The starting design is a 70-residue minibinder that does not settle into any reliable pose on its target, a peptide ABC transporter substrate-binding protein from Paenibacillus. All structures here are computed, and every effect on binding is an estimate drawn from them, with no experiment behind it.

Target sequence: MGTSVVEALEQLKMTGVRMTPQRHAILTYLMDAMTHPTADEIHKSLSPQFPSMSVATIYNNLRLFVEAGLVRELTYGDDSSRFDADLSDHYHAICKSCGTIVDFEHPPLLEVERVASKETGFVVEGHRMEIYGLCGECSTAGNTH

Starting binder: SRRLRRLVRQYQDIKKAAGGNLAAAFEAFKELLIRDYGMSPAEFERLFGRAVEQDDEEEFFDGLDAWVLQ

Here is the predicted structure of the unmutated complex.
Amino acid sequence: MGTSVVEALEQLKMTGVRMTPQRHAILTYLMDAMTHPTADEIHKSLSPQFPSMSVATIYNNLRLFVEAGLVRELTYGDDSSRFDADLSDHYHAICKSCGTIVDFEHPPLLEVERVASKETGFVVEGHRMEIYGLCGECSTAGNTH
Amino acid sequence: SRRLRRLVRQYQDIKKAAGGNLAAAFEAFKELLIRDYGMSPAEFERLFGRAVEQDDEEEFFDGLDAWVLQ
């Protein structure tokens, strides 16, 4: 999780993946950005440097990064996945009004997994959780009733 | 877009099944595009013909962008 771009690229090389300037730039963008970009946002940001790079190329590389364990794919019920190179344990809060996504840290909700295992008989391998609500700005602007 | 993401995932699964062979992957993916997405052979040739001839995966992805994001 404190992995540098150099270390991440070396891990990728060890899986047999050929390094390209585009692949390097995508991974660097994700690791330097403190955000959760979509493939389209990555494409827009890298277009000045790589004007001929397709969105399909970005998806191809993002999938390679997810399979290598360097990036997490975040899916929140919309049409686009978001991607996060920060693999530390954290959760997301989503403002239903403006769509902002805010990270917060919390130990993994292991008790929820244990309850689920007991109730369902599943061999539980993990969970995903997000908080829904209004961010501070939308909450104060939306005071009614 | 979710459609483009799905297509790239399907392509990668096909490529893995073909042992990484691009020509075999392009041909199997062509079959998928015709069968499941209604693409005509003429449209496939227009969008992907050069990439297939040159065995060029990045050019192939340019065709996907053009088709989906047009």

Each trial alters the incumbent, the best design so far, and is judged against it. Changes are always in the binder.

Trial 1 is Ser1Asn+Phe61Gly, and the predicted hold on the target is looser. Position 1 is the binder's N-terminus, while position 61, in helix 4, trades an aromatic ring for a residue that favors helices poorly. Neither design docks reliably, so contacts cannot explain the difference.

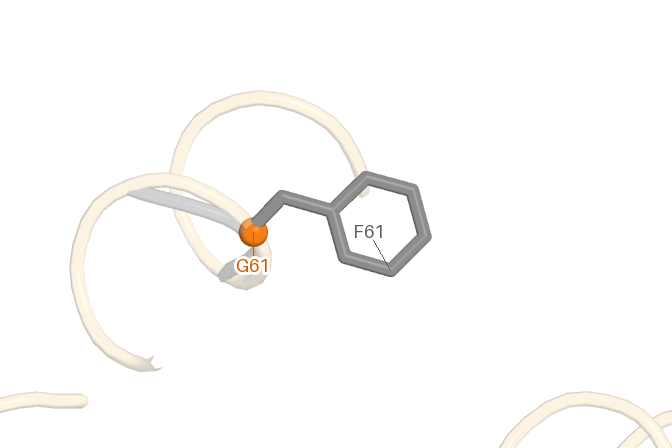
Phe61Gly with the old binder laid onto the new pose, where the old side chain is gray, the new residue orange, and no target residue (blue in close-ups) is near enough to draw. In every panel, a dashed line is a polar contact in that particular model; some don't hold up in repeat predictions, and the text doesn't count them.

In trial 2, the Leu4Phe variant, modeled with the target, appears to be a weaker binder. The larger side chain in helix 1 still yields no dependable pose, and the starting design remains the incumbent.

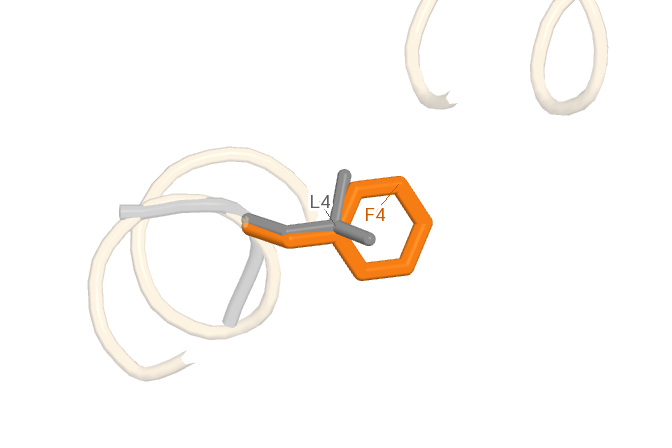
Leu4Phe with the old binder laid onto the new pose and no target residue close enough to show.

The Asp62Asn variant of trial 3 is predicted to bind more strongly. A defined pose emerges, with Asn62 in helix 4 just grazing the target's Ser52 and Ser54. Such light contact hardly explains the gain, though shedding a negative charge may make this helix easier to bring against the target. Asn62 is carried forward.

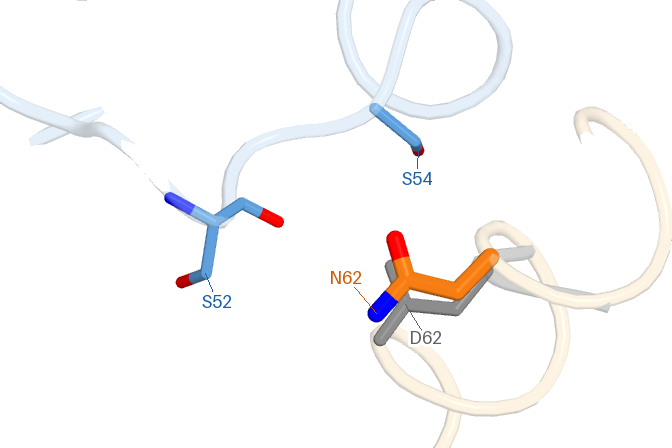
Asp62Asn with target residues Ser52 and Ser54.

Trial 4, Phe61Leu, seems to hurt predicted binding. In the incumbent, Phe61 rests against the target's Ala56, Thr57 and Asn60; with leucine, the pose becomes uncertain again. Hydrophobicity alone is apparently not enough, and the broad, flat ring may matter.

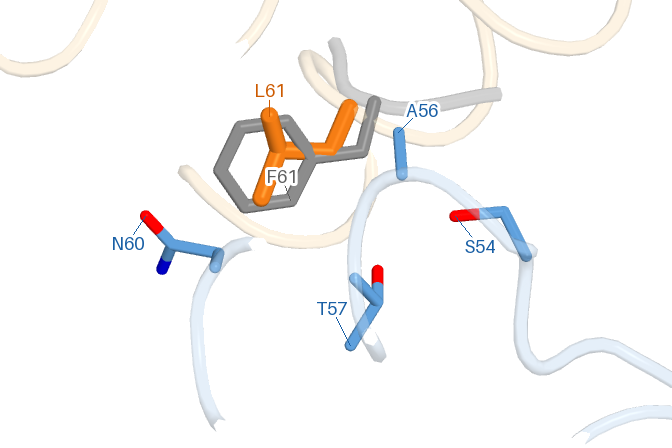
Phe61Leu with target residues Ser54, Ala56, Thr57 and Asn60.

If we introduce Arg9Tyr in trial 5, the model shows much tighter binding. Arg9, in helix 1, forms a salt bridge with the target's Glu73 but also lies against its Arg63, a like charge. Tyr9 keeps the packing on Arg63, adds a hydrogen bond to it involving the backbone, and hydrogen-bonds to Glu73. A neutral, polar ring probably suits this spot because it engages the acid without repelling the base. The incumbent now carries Arg9Tyr+Asp62Asn.

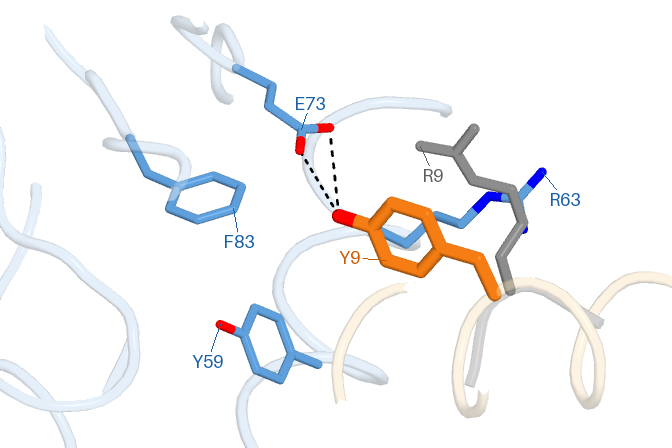
Arg9Tyr with target residues Tyr59, Arg63, Glu73 and Phe83.

Trial 6, Asp65Glu, greatly destabilizes the modeled complex. Like the aspartate, Glu65 in helix 4 touches the target's Ser54 and Val55 and hydrogen-bonds to the backbone of Val55 and Ala56. However, the binder's Leu64 leaves Ala56 and its Leu69 leaves Val55, although Tyr9 gains contact with the target's Tyr59. The extra methylene probably holds helix 4 too far out for the leucines to pack.

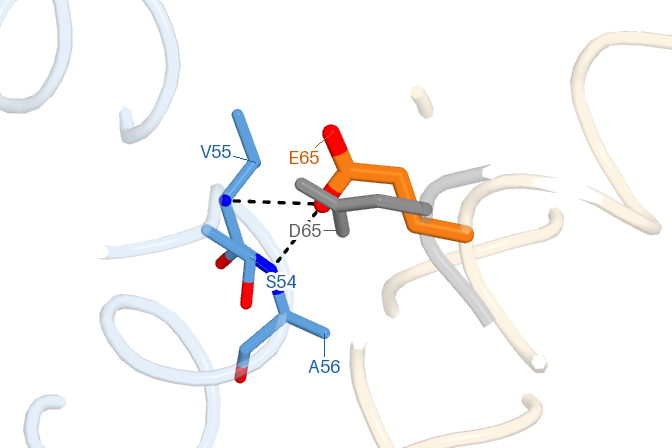
Asp65Glu with target residues Ser54, Val55 and Ala56.

Trial 7 is Ser1Leu+Arg5Tyr, and the expected hold is looser. Ser1 brushes the target's Asp40 and Tyr59, whereas Leu1 makes no lasting contact. Tyr5, in helix 1, still lies against Tyr59 but lacks the arginine's salt bridge to target Glu73 and hydrogen bond to target Ser81. Losing those polar links is the likelier cost, though the changes are not tested separately.

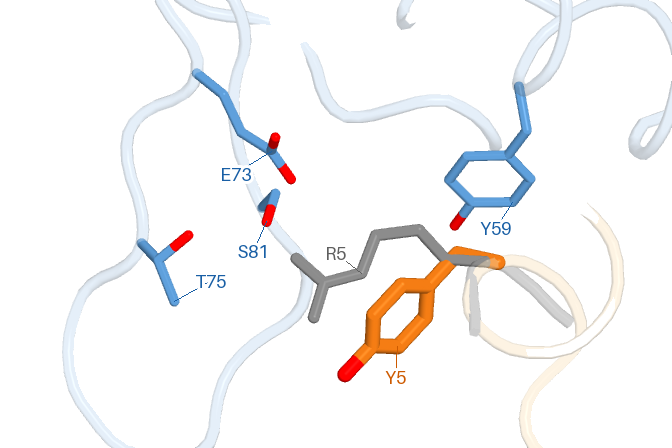
Arg5Tyr with target residues Tyr59, Glu73, Thr75 and Ser81.

In trial 8, the Arg5Met+Phe61Ile variant looks like a far weaker binder in the model. No reliable pose survives. Methionine cannot supply the charge that pairs with the target's Glu73, and isoleucine replaces the ring lying on its Ala56, Thr57 and Asn60. With both helices disturbed, the blame cannot be divided.

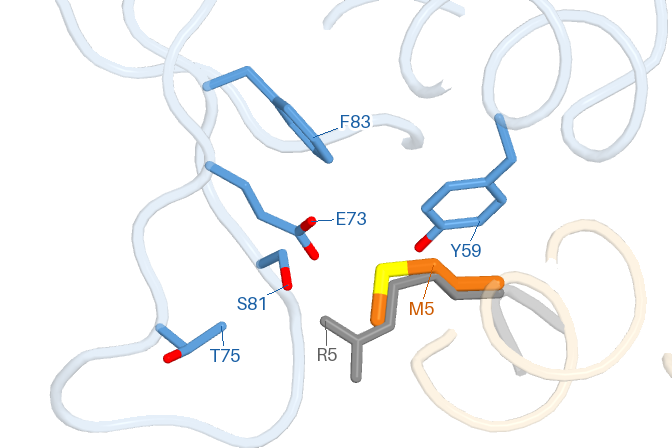
Arg5Met with target residues Tyr59, Glu73, Thr75, Ser81 and Phe83.

The Tyr9Asp variant of trial 9 is predicted to bind less strongly. Asp9 keeps the backbone hydrogen bond and forms a salt bridge with the target's Arg63, but gives up the ring's packing and the bond to Glu73. The binder's Gln12 also loses its bond to the backbone of target Asn60. Between opposite charges, either charged residue tried seems to suit only one neighbor, while tyrosine suits both.

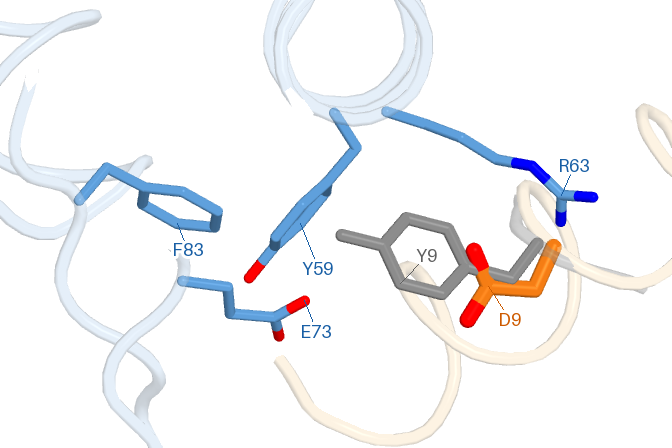
Tyr9Asp with target residues Tyr59, Arg63, Glu73 and Phe83.

Trial 10, Arg5His+Phe61His, appears to harm binding in the model. His61 preserves the packing on the target's Ala56, Thr57 and Asn60 and adds a hydrogen bond to Thr57, while the binder's Arg2 gains a salt bridge to target Asp78. But His5 retains only the Tyr59 contact, dropping Glu73 and Ser81, and Gln12 loses its bond to the Asn60 backbone. The losses seem to outweigh the gains, leaving the merit of His61 alone unknown.

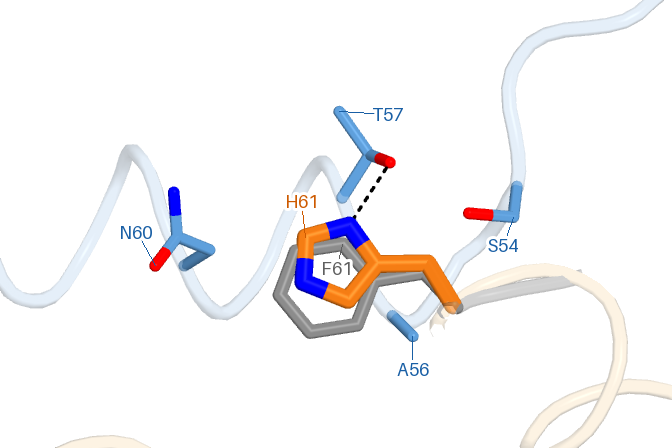
Phe61His with target residues Ser54, Ala56, Thr57 and Asn60.

With Val8Glu in trial 11, we see much looser predicted binding. Val8, in helix 1, nestles against the target's Ala56, Tyr59 and Asn60, and the variant no longer docks convincingly. Glutamate would probably bury a longer, charged side chain with no positive partner among those residues.

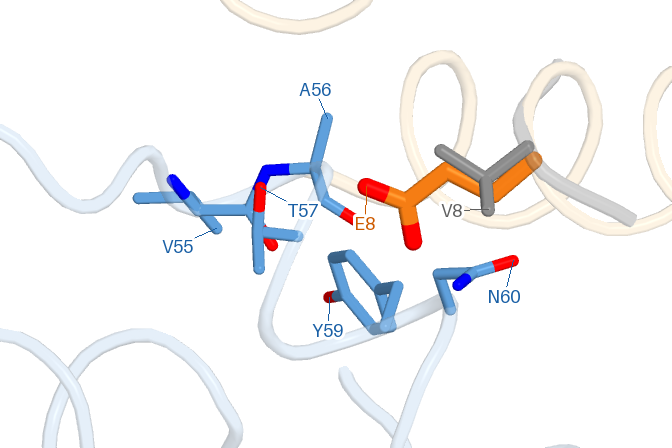
Val8Glu laid onto the earlier design's pose, with target residues Val55, Ala56, Thr57, Tyr59 and Asn60.

Trial 12, Asp13Tyr+Phe61Ile, is computed to destabilize the complex severely. It removes the salt bridge from Asp13 in helix 1 to the target's Arg63, along with the ring at 61, and the pose becomes unreliable. Ile61 is shared with trial 8, which casts suspicion on it, but it never appears alone.

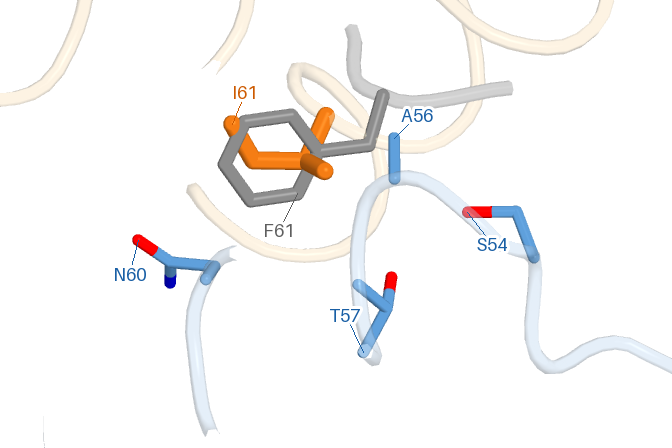
Phe61Ile with target residues Ser54, Ala56, Thr57 and Asn60.

Trial 13 is Val8Ile, and the modeled hold is looser. Ile8 meets the same target residues as valine, Ala56, Tyr59 and Asn60, yet the binder's Leu64 comes off Ala56. The site seems so snug that one added carbon crowds out the neighboring helix.

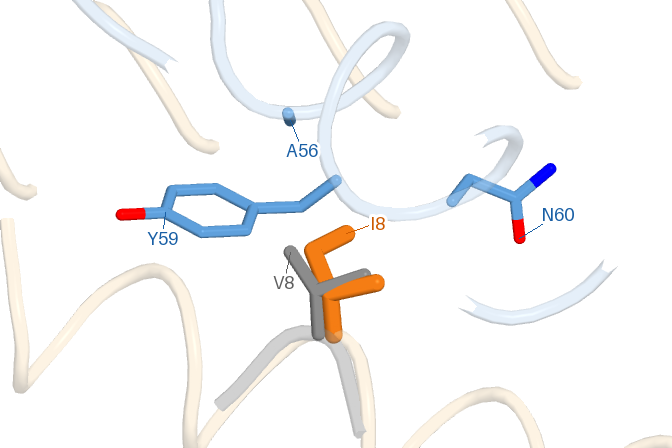
Val8Ile with target residues Ala56, Tyr59 and Asn60.

In trial 14, the Arg5Lys+Gln12Tyr variant appears in the model to be a stronger binder. Lys5 preserves the arginine's contacts with the target's Tyr59, Glu73 and Ser81. In helix 1, Gln12 hydrogen-bonds to target Asn60 and touches Arg63; Tyr12 gives up Asn60, spreads across Arg63, Leu64 and Glu67, and hydrogen-bonds to Glu67. The binder's Tyr9 gains packing on Tyr59 and loses its backbone bond with Arg63. The ring's wider coverage is a plausible cause, but neither change is isolated. Both join the incumbent.

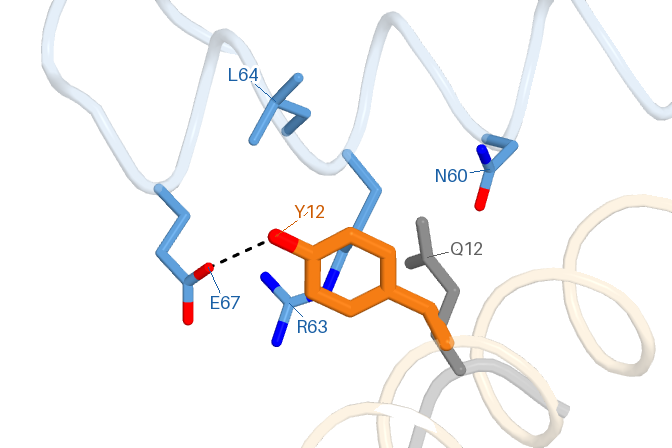
Gln12Tyr with target residues Asn60, Arg63, Leu64 and Glu67.

The Tyr9Phe+Phe61Val variant of trial 15 is expected to bind far less strongly. Phe9 stays on the target's Tyr59 and Arg63 but, lacking a hydroxyl, loses Glu73. Val61 reaches only Ala56. Elsewhere, the binder's Tyr12 loses its bond to Glu67, Leu64 leaves Ala56, Asp65 stops packing on Val55, and Asp13 nears the like-charged Glu67. A new bond from Asn62 to target Ser54 apparently cannot offset such widespread loosening.

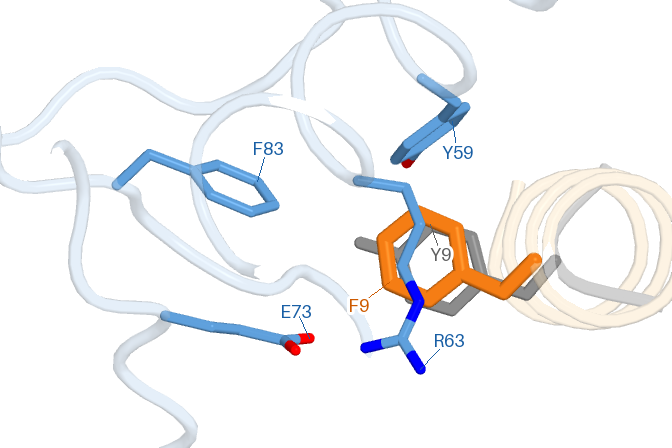
Tyr9Phe with target residues Tyr59, Arg63, Glu73 and Phe83.

Trial 16, Glu58Phe+Phe61Trp, seems to hurt predicted binding badly. In helix 4, Glu58 hydrogen-bonds to the target's Thr57, whereas Phe58 rests on Gln22. Trp61 keeps the phenylalanine's partners, but the binder's Tyr9 comes off Tyr59 and its Leu64 off Ala56. The added bulk may wedge the surfaces apart, and the lost hydrogen bond may also contribute.

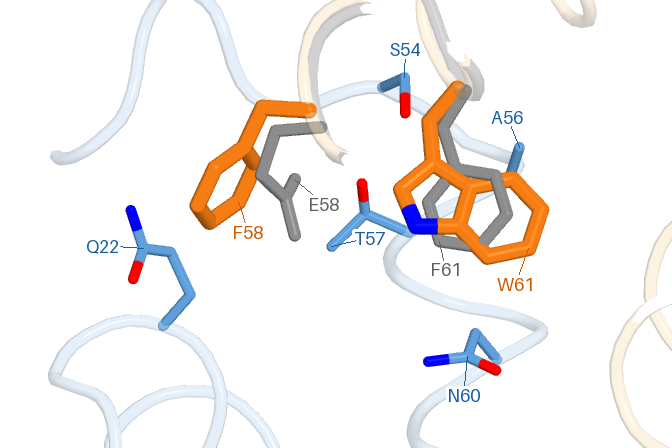
Phe61Trp and Glu58Phe with target residues Gln22, Ser54, Ala56, Thr57 and Asn60.

Introducing Tyr9His+Tyr12Met in trial 17 gives looser computed binding. His9 packs against the target's Arg63 and restores the backbone bond there, but misses Tyr59 and Glu73. Met12 covers target Asn60, Arg63 and Leu64 without engaging Glu67, and the binder's Lys16 loses its salt bridge to that glutamate. Together these losses suggest that the tyrosines' reach to the target's acids matters.

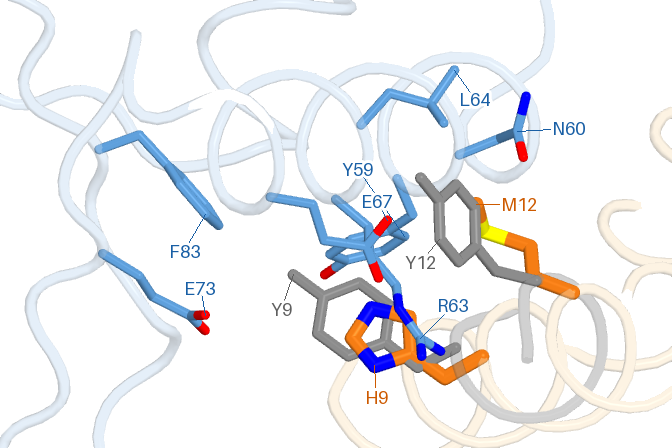
Tyr12Met and Tyr9His with target residues Tyr59, Asn60, Arg63, Leu64, Glu67, Glu73 and Phe83.

Trial 18, Phe61Pro, strongly destabilizes the predicted complex. Pro61 abandons the target's Ala56, Thr57 and Asn60 and only skims Ser54. The binder's Glu58, Glu59 and Phe60 find new polar contacts with target Arg23, Gln22 and Ser54, respectively, while Tyr12 loses its bond to Glu67 and Leu64 leaves Ala56. Proline removes the aromatic ring and may distort helix 4, which would account for the rearrangement.

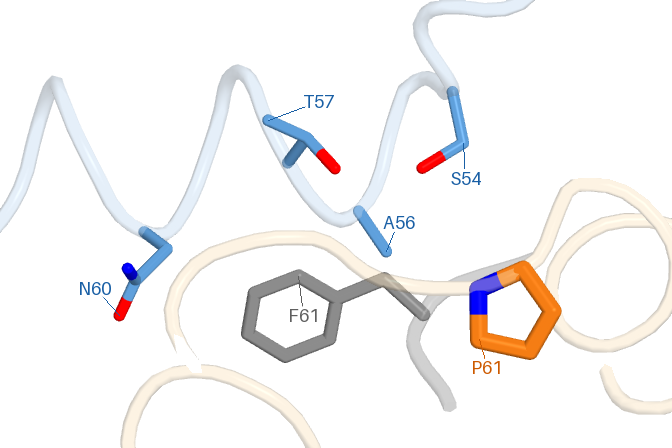
Phe61Pro with target residues Ser54, Ala56, Thr57 and Asn60.

The best design overall is that of trial 14, Arg5Lys+Arg9Tyr+Gln12Tyr+Asp62Asn. It has a confidently modeled interface and is predicted to bind far better than the start.

Final binder: SRRLKRLVYQYYDIKKAAGGNLAAAFEAFKELLIRDYGMSPAEFERLFGRAVEQDDEEEFFNGLDAWVLQ

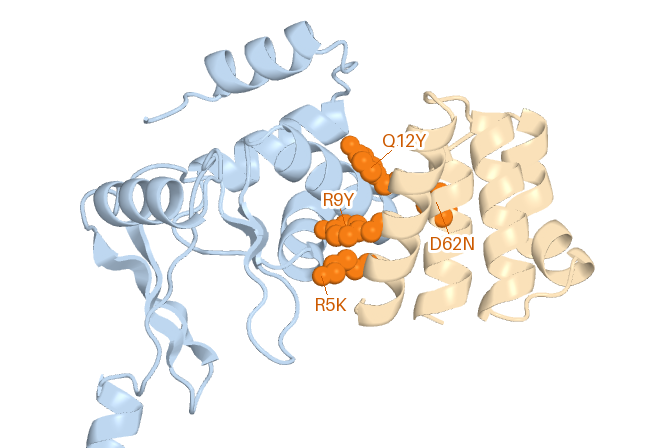
The whole final complex, with the target pale blue, the binder pale orange and the side chains that differ from the start as orange spheres.

For this target, the predictions favor binder helices 1 and 4 lying together on the stretch from Ser54 to Glu67, with helix 1 also reaching Glu73 and Ser81. On helix 1, they favor a long, positive side chain at position 5, lysine or arginine, and a small hydrophobic valine at 8. Tyrosine at 9 gives the largest gain, packing on the target's Arg63 while bonding to Glu73. Tyrosine at 12, introduced together with Lys5, does similar work at Glu67. The binder's Asp13 and Lys16 complement the target's Arg63 and Glu67, and its Leu4 covers Val55, Ala56 and Tyr59.

On helix 4, the predictions favor phenylalanine at 61, which no variant with a replacement surpasses, neutral asparagine over aspartate at 62, and a short aspartate at 65 to meet the backbone of target Val55 and Ala56. The binder's Glu58 bonds to Thr57, while its Leu64 and Leu69 pack on Ala56 and Val55.

The models argue against charge at 8 or 9, loss of the positive charge at 5, and nonaromatic residues at 61. They also disfavor extra length at 8 or 65, where even a conservative change can keep its own contacts yet cost the binder's Leu64 its place on the target's Ala56.